# Mutating a nanobody against the heme exporter subunit CcmA

## The target and its site

The target was CcmA from Pseudomonadota, the ATP-binding protein of an ABC-type heme exporter.

Target sequence: MKLTADNLTCERGGRIVFAGIGFSLGEGQLMQLTGPNGAGKSSLLRLIAGLNEAAAGTLVLAGGDSDLTIGQQAHYIAHQEAVKTALTVEENLAFWRDFLGGGSLEAALEAFALSRFASFQAGLLSAGQKRRLALARLALITRRLWLLDEPTVGLDTASLARLVAVMSAHLDRGGMIIAATHVPLGRDPDLRLDLEGRT

The binder was a nanobody of 116 residues, numbered here sequentially along the chain rather than by an antibody convention.

Starting sequence: QVQLVESGGGLVQPRGSLRLSCAASGFILSIQFMSWYRQAPGKEREMVSTIDRLTGSTNYSDSVKGRFTISRDNAKNTVYLHMNSLKPEDTAVYYCNAWTPFDDPWGQGTQVTVSS

Predicted starting complex, target first:
Amino acid sequence: MKLTADNLTCERGGRIVFAGIGFSLGEGQLMQLTGPNGAGKSSLLRLIAGLNEAAAGTLVLAGGDSDLTIGQQAHYIAHQEAVKTALTVEENLAFWRDFLGGGSLEAALEAFALSRFASFQAGLLSAGQKRRLALARLALITRRLWLLDEPTVGLDTASLARLVAVMSAHLDRGGMIIAATHVPLGRDPDLRLDLEGRT
Amino acid sequence: QVQLVESGGGLVQPRGSLRLSCAASGFILSIQFMSWYRQAPGKEREMVSTIDRLTGSTNYSDSVKGRFTISRDNAKNTVYLHMNSLKPEDTAVYYCNAWTPFDDPWGQGTQVTVSS
């Protein structure tokens, strides 16, 4: 499985956000996406996830399911990923497991230290706990490509270590990650893409 | 941001049928799934049915399997809940909900009453 971008260009409101972006990401590889706020990190992740259309260029996921879009074969975790506040913690995760064919709810809850909150309505969680709930999907559902927008923001040291462990295990199994972050992720990235000056 | 508007609720006799509609507007591309939930007086909100916006795959709670059908019309950005063989136990406010990465949109609900 290989994600290849060639001459990707993103416009927003008639202005170029970035242009001429190219990369090739293979199995077990981590790409770190950097640049100042407003340089287009979120725009690139959304474009790969199929939430925006490219103004120019190509994006191909080779070795995936040709009947699915790239976004349907990826985890996309937004910068401030929404959770269903009217549902319990376990109901938020059980939806994903039941619909997409996932693993153990208990294992996913444990991966992010949420087991004691399983029956809590998600609206009662702190912002950091909601962040961990949004990330727990990564440990529940198998997707080869992960698109993570500032995944470390709002995490304390213990929660960051848990995220790093989940990400490392994914890469070790041949998974792929694109992460928009300046925070060290416990291993050197295989690719660095700096969006500063890519207009 | 996604906005949802339900319609089609009403009073119906047992063993009758009803069709609910949920029209979506706004950031449609962000919608991954559309769901129907219901809440009877004094009870917790429960999931009824879900449909994947793109693939059309569906899921149902055990209490409605074989009686309810969820469907979509992507040209109208609308999902439907076709309710057949209605029972008094199906009396509830039915809510439409969308799964998006950016917000937690719910409709205001539509009342379904199955007379005893």

The site on the target combined a hydrophobic helical patch (F95, W96, F99 and L100), a surface around L51 and the strand residue Y76, and a loop running from A78 to L87. Charged residues, including R46, E53, K84 and R137, lay among them.

Nothing was measured: all structures were predicted, and the effect of each mutation was inferred from how a model scored the interface. Each step was built on the running best and compared with it.

## Step 1: N to A at position 59 and D to F at position 104

In CDR2, binder N59 rested against target F99. In CDR3, D104 formed a salt bridge with target K84 and hydrogen bonds to T85. With both replaced, computed binding went down sharply, and the model could not place the binder reliably. Phenylalanine cannot reproduce the polar bonds of aspartate, a plausible cause, although neither mutation was tested alone.

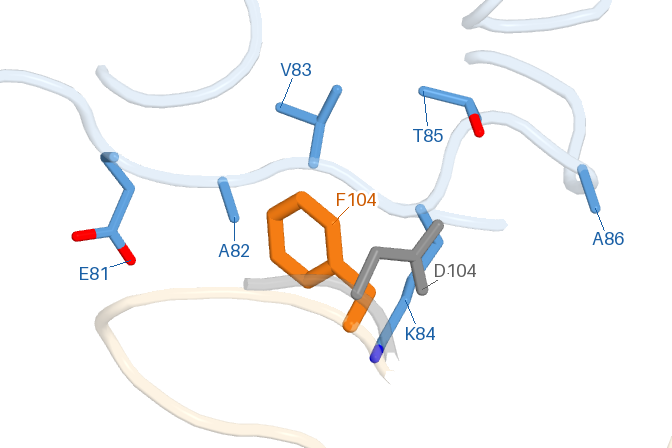
D to F at position 104, overlaid on the earlier pose near target K84 and T85, with the old side chain gray, the new one orange and target residues blue. Throughout, dashed lines are the polar contacts of just the one model drawn; a bond that most other predictions lack is treated as absent in the text.

## Step 2: W to D at position 99 and P to D at position 101

Binder W99 lay against target K84, L87, F95 and W96, while P101 touched Y76 and shared a backbone hydrogen bond with A82. The variant scored far below the running best and had no dependable binding geometry. Two carboxylates were probably poor partners for these largely nonpolar surfaces.

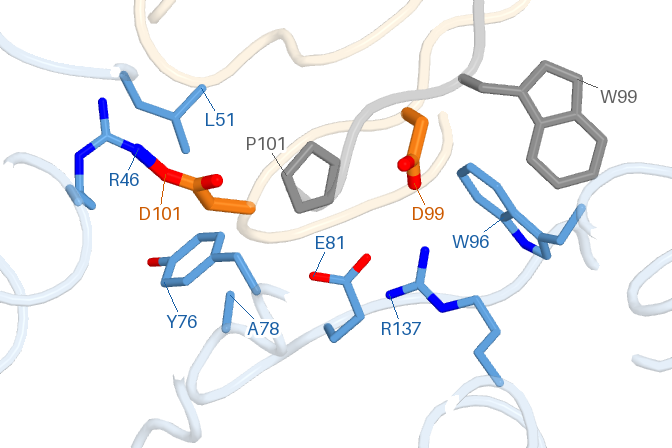
W to D at position 99 and P to D at position 101, with target Y76, W96 and R137.

## Step 3: P to M at position 101

This mutation replaced only the proline beside target Y76. Predicted affinity fell steeply, and the docking became uncertain. Methionine is also nonpolar, so the loss may reflect the rigidity that proline gave CDR3 in this background.

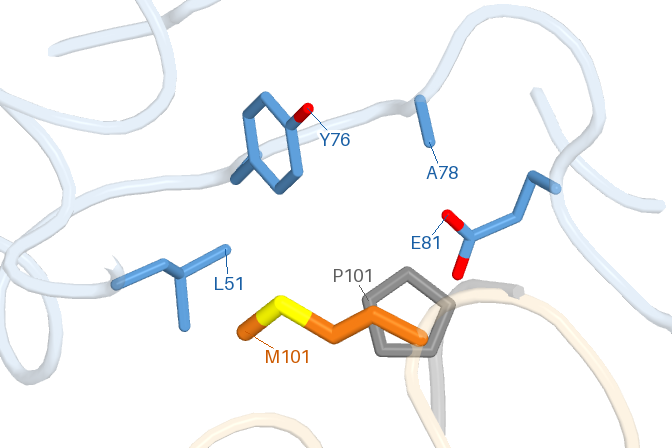
P to M at position 101, near target L51 and Y76.

## Step 4: F to L at position 102

Binder F102 sat among target R46, L51, Y76 and A78. Leucine was predicted to be strongly deleterious, leaving no trustworthy model of the complex. The starting arrangement may have depended on the broad face of the ring.

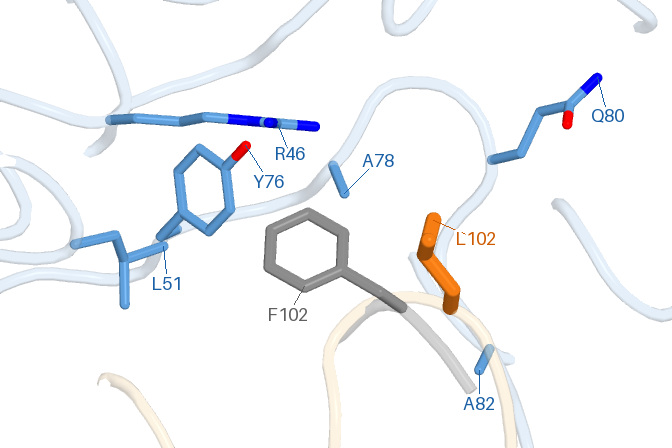
F to L at position 102, overlaid on the earlier pose among target R46, L51, Y76 and A78.

## Step 5: S to L at position 30, F to V at 33, D to N at 52 and F to W at 102

Binder S30 grazed target L51, F33 covered the hydrophobic helical patch, D52 lay against F99, and F102 contacted R46, L51, Y76 and A78. The combined predicted effect was strongly negative, with no clear placement of the binder. Shrinking F33 could have uncovered the patch, but any of the mutations may have contributed.

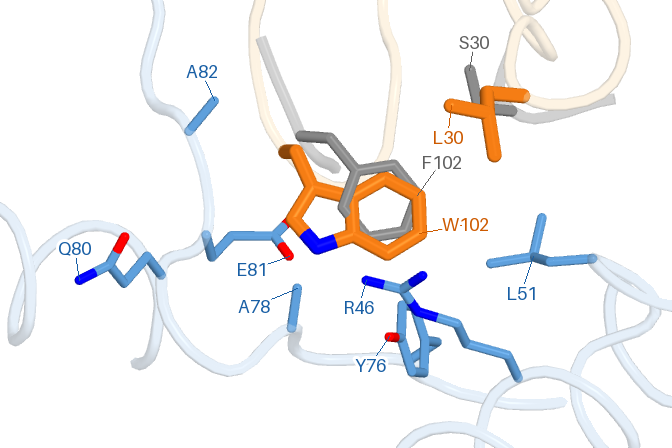
S to L at position 30 and F to W at position 102, overlaid on the earlier pose near target R46, L51 and Y76.

## Step 6: S to V at position 30

Here the serine in CDR1, which only brushed target L51, was changed alone. Computed binding dropped a long way, and the model failed to settle on a complex. So marginal a contact did not explain the loss.

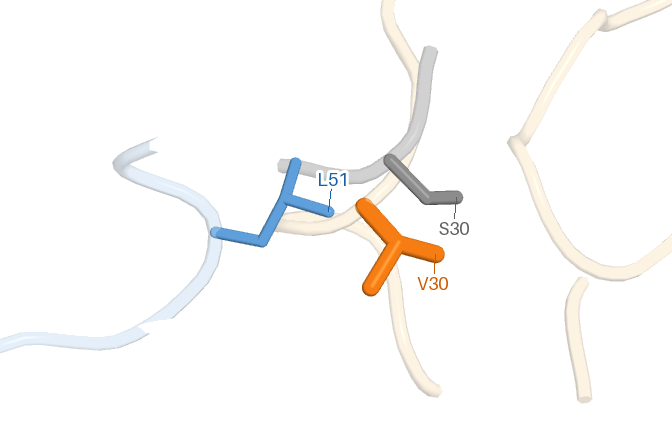
S to V at position 30, beside target L51.

## Step 7: T to L at position 100

Binder T100 made glancing contact with target A82 and K84. The leucine variant scored well below the running best and could not be positioned with confidence. The contacts offered no explanation, though threonine may have supported the shape of CDR3.

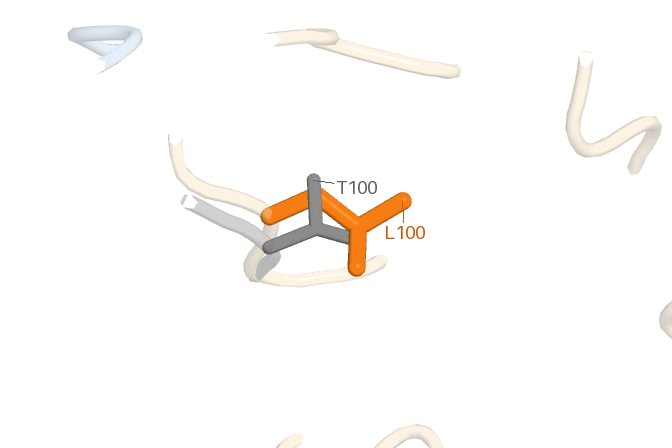
T to L at position 100, overlaid on the earlier pose, with no target residue close enough to be drawn.

## Step 8: L to T at position 29 and S to V at position 30

Binder L29 lightly touched target G50 and L51, and S30 skirted L51. Predicted affinity fell heavily, again without a reliable geometry. Valine alone had done likewise, so little could be learned about threonine. The starting design remained the running best.

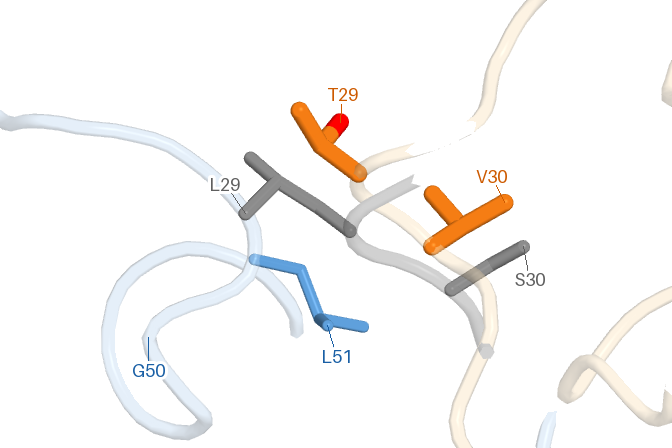
L to T at position 29 and S to V at position 30, near target G50 and L51.

## Step 9: L to N at position 54 and F to L at position 102

Binder L54 leaned on target Q72, and F102 still lay among R46, L51, Y76 and A78. Computed binding went up, and both mutations were carried forward.

N54 only grazed Q72, while L102 retained R46 and Y76. Elsewhere, binder F27 met target L51, and binder Y37 left target L87. Since leucine at 102 had scored far lower alone, asparagine at 54 made the difference in this pairing. A polar residue may have suited Q72 better and let the binder shift, although N54 was never tested alone.

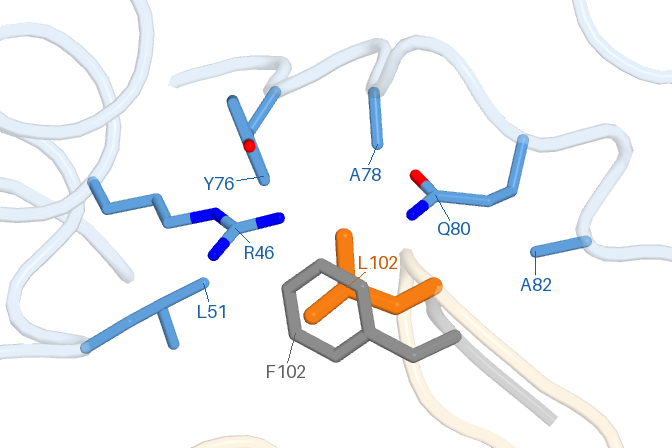
F to L at position 102, with target R46, Y76 and Q80.

## Step 10: L to K at position 29

In the running best, binder L29 now rested on target L51. Lysine was predicted to be beneficial and was kept. It formed a salt bridge with target E53, and binder L102 gained contact with Q80. The long, positively charged side chain probably helped by reaching an acidic partner that leucine could not use.

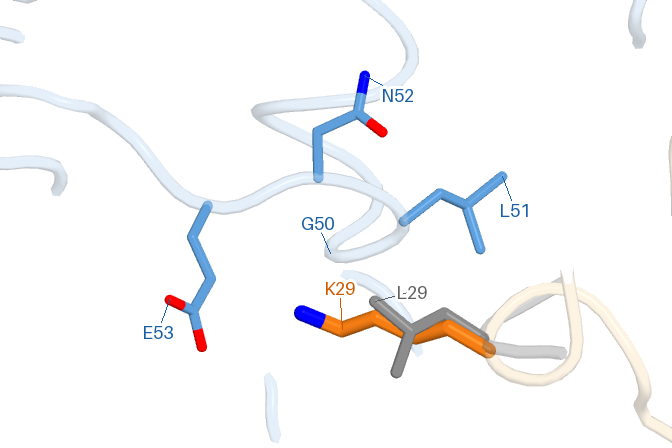
L to K at position 29, near target L51 and E53.

## Step 11: Q to E at position 32 and P to M at position 101

Binder Q32 brushed target L100, and P101 lay against Y76. The pair scored far below the running best.

M101 reached both L51 and Y76, but E32 only approached W96 and R137. Binder W99 gained target F95 while losing R137 and A82, including a hydrogen bond to the A82 backbone, and binder N97 and A98 engaged K84. CDR3 seemed to have rearranged unfavorably, without giving the new charge a firm partner.

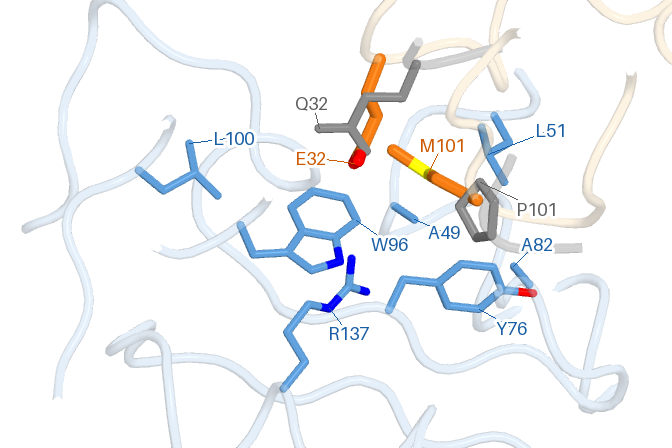
Q to E at position 32 and P to M at position 101, with target L51, Y76, W96 and R137.

## Step 12: Q to E at position 32

The glutamine near target L100 was next replaced on its own. The predicted effect was negative, though milder than that of the pair. E32 held no consistent contact, and binder L102 lost Q80. An unpaired charge near a hydrophobic patch was a likely cost.

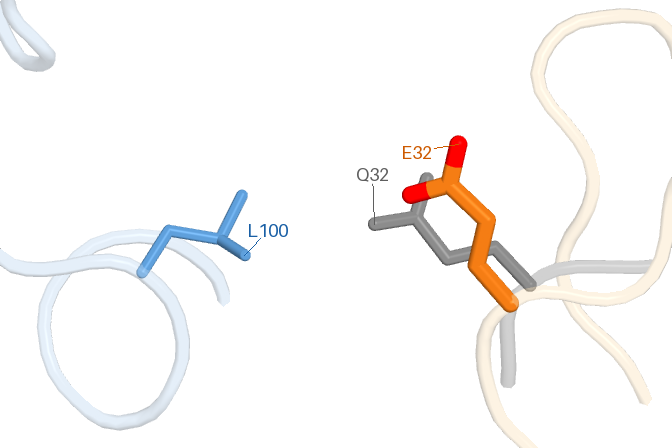
Q to E at position 32, beside target L100.

## Step 13: F to L at position 27, Q to E at 32, W to L at 99 and P to M at 101

Binder F27 by now only skimmed target L51 and N52, Q32 grazed L100, and P101 touched Y76. W99 lay against A82, K84, W96 and R137 and hydrogen-bonded to the A82 backbone. Predicted affinity rose, and all four mutations entered the running best.

L27 remained peripheral, but E32 now formed a salt bridge with R137. L99 nestled against V83, K84, F95 and W96, and M101 spanned L51, G71 and Y76. New hydrogen bonds joined binder S35 to K84, N54 to Q72 and D104 to T85, while D104 lost its salt bridge and L102 lost Q80.

The contrast with step 11 implicated one or both new leucines. Removing the bulky tryptophan may have freed R137 for E32 and let CDR3 accommodate methionine.

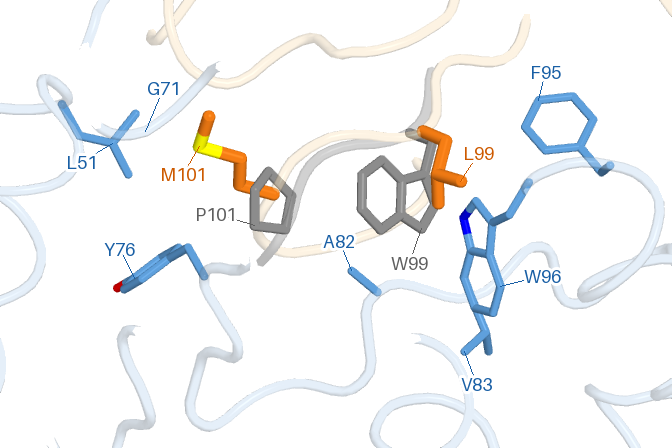
W to L at position 99 and P to M at position 101, with target L51, Y76, F95 and W96.

## Step 14: K to Y at position 29, E to D at 32, S to F at 35 and L to T at 102

Binder K29 and E32 paired with target E53 and R137, S35 hydrogen-bonded to K84, and L102 touched Y76. Computed binding went down greatly, and no credible complex emerged. Tyrosine removed a charge, aspartate shortened another, phenylalanine added bulk and threonine reduced nonpolar surface, but their effects could not be separated.

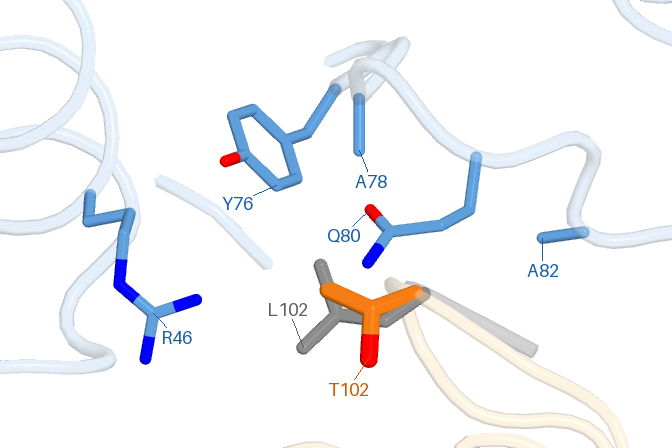
L to T at position 102, overlaid on the earlier pose near target R46 and Y76.

## Step 15: E to G at position 32, S to D at 35, S to A at 57 and D to E at 104

Binder E32 engaged target R137, S35 bonded to K84, and S57 touched F99. D104 lay along V83 and K84 and bonded to T85. This combination was predicted to be strongly deleterious.

G32 had no lasting contact, and binder N54 lost Q72. Yet D35 formed a salt bridge with K84, A57 and E104 largely preserved the old contacts, and binder Y37 and M47 reached A86 and L87. The losses at R137 and Q72 may have outweighed these gains.

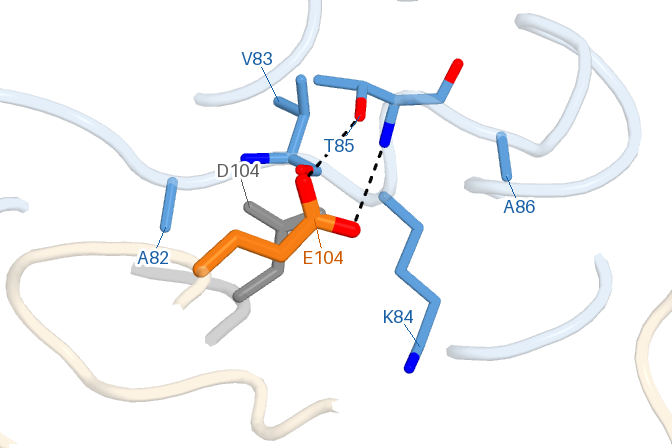
D to E at position 104, beside target K84 and T85.

## Step 16: S to E at position 35

Binder S35, hydrogen-bonded to target K84, was now changed alone. Predicted affinity fell markedly, and the binder's placement became unreliable. Although glutamate complements lysine in charge, the space probably favored a small neutral residue, consistent with the variants carrying phenylalanine or aspartate.

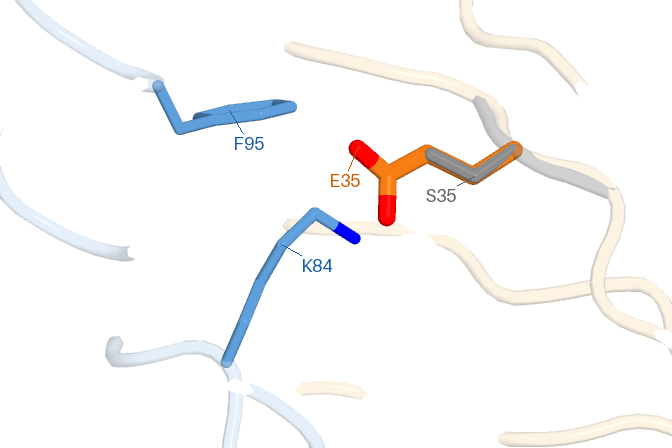
S to E at position 35, overlaid on the earlier pose near target K84 and F95.

## The resulting design

The best design overall came from step 13. It scored far above the start, had a confidently predicted interface, and carried the new residues L27, K29, E32, N54, L99, M101 and L102.

Final sequence: QVQLVESGGGLVQPRGSLRLSCAASGLIKSIEFMSWYRQAPGKEREMVSTIDRNTGSTNYSDSVKGRFTISRDNAKNTVYLHMNSLKPEDTAVYYCNALTMLDDPWGQGTQVTVSS

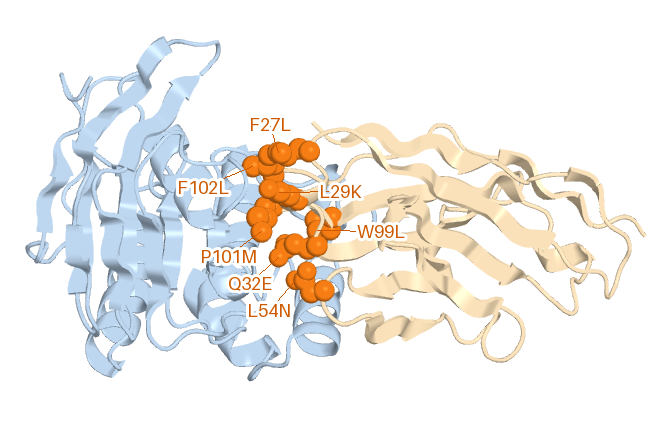
The final complex, with the target pale blue, the binder pale orange and the mutated side chains as orange spheres.

## What the predictions favored for CcmA

The predictions favored nonpolar cover for the target's hydrophobic surfaces. Binder F33 and L99 covered the helical patch around F95, CDR2 residues 50, 52, 57 and 59 surrounded target F99, and M101 and L102 met Y76. Polar partners completed the interface: lysine at binder position 29 for E53, glutamate at 32 for R137, asparagine at 54 for Q72, S35 and N97 for K84, and aspartate at 104 for T85.

Several choices depended on their neighbors. E32, M101 and L102 each scored lower when introduced alone, and were favored only in combination, the first two alongside L27 and L99 and the last alongside N54. The predictions argued against a large or acidic residue at position 35 and against paired aspartates at 99 and 101. In the starting background, they also disfavored valine at 30 and leucine at 100, even though those positions hardly met the target.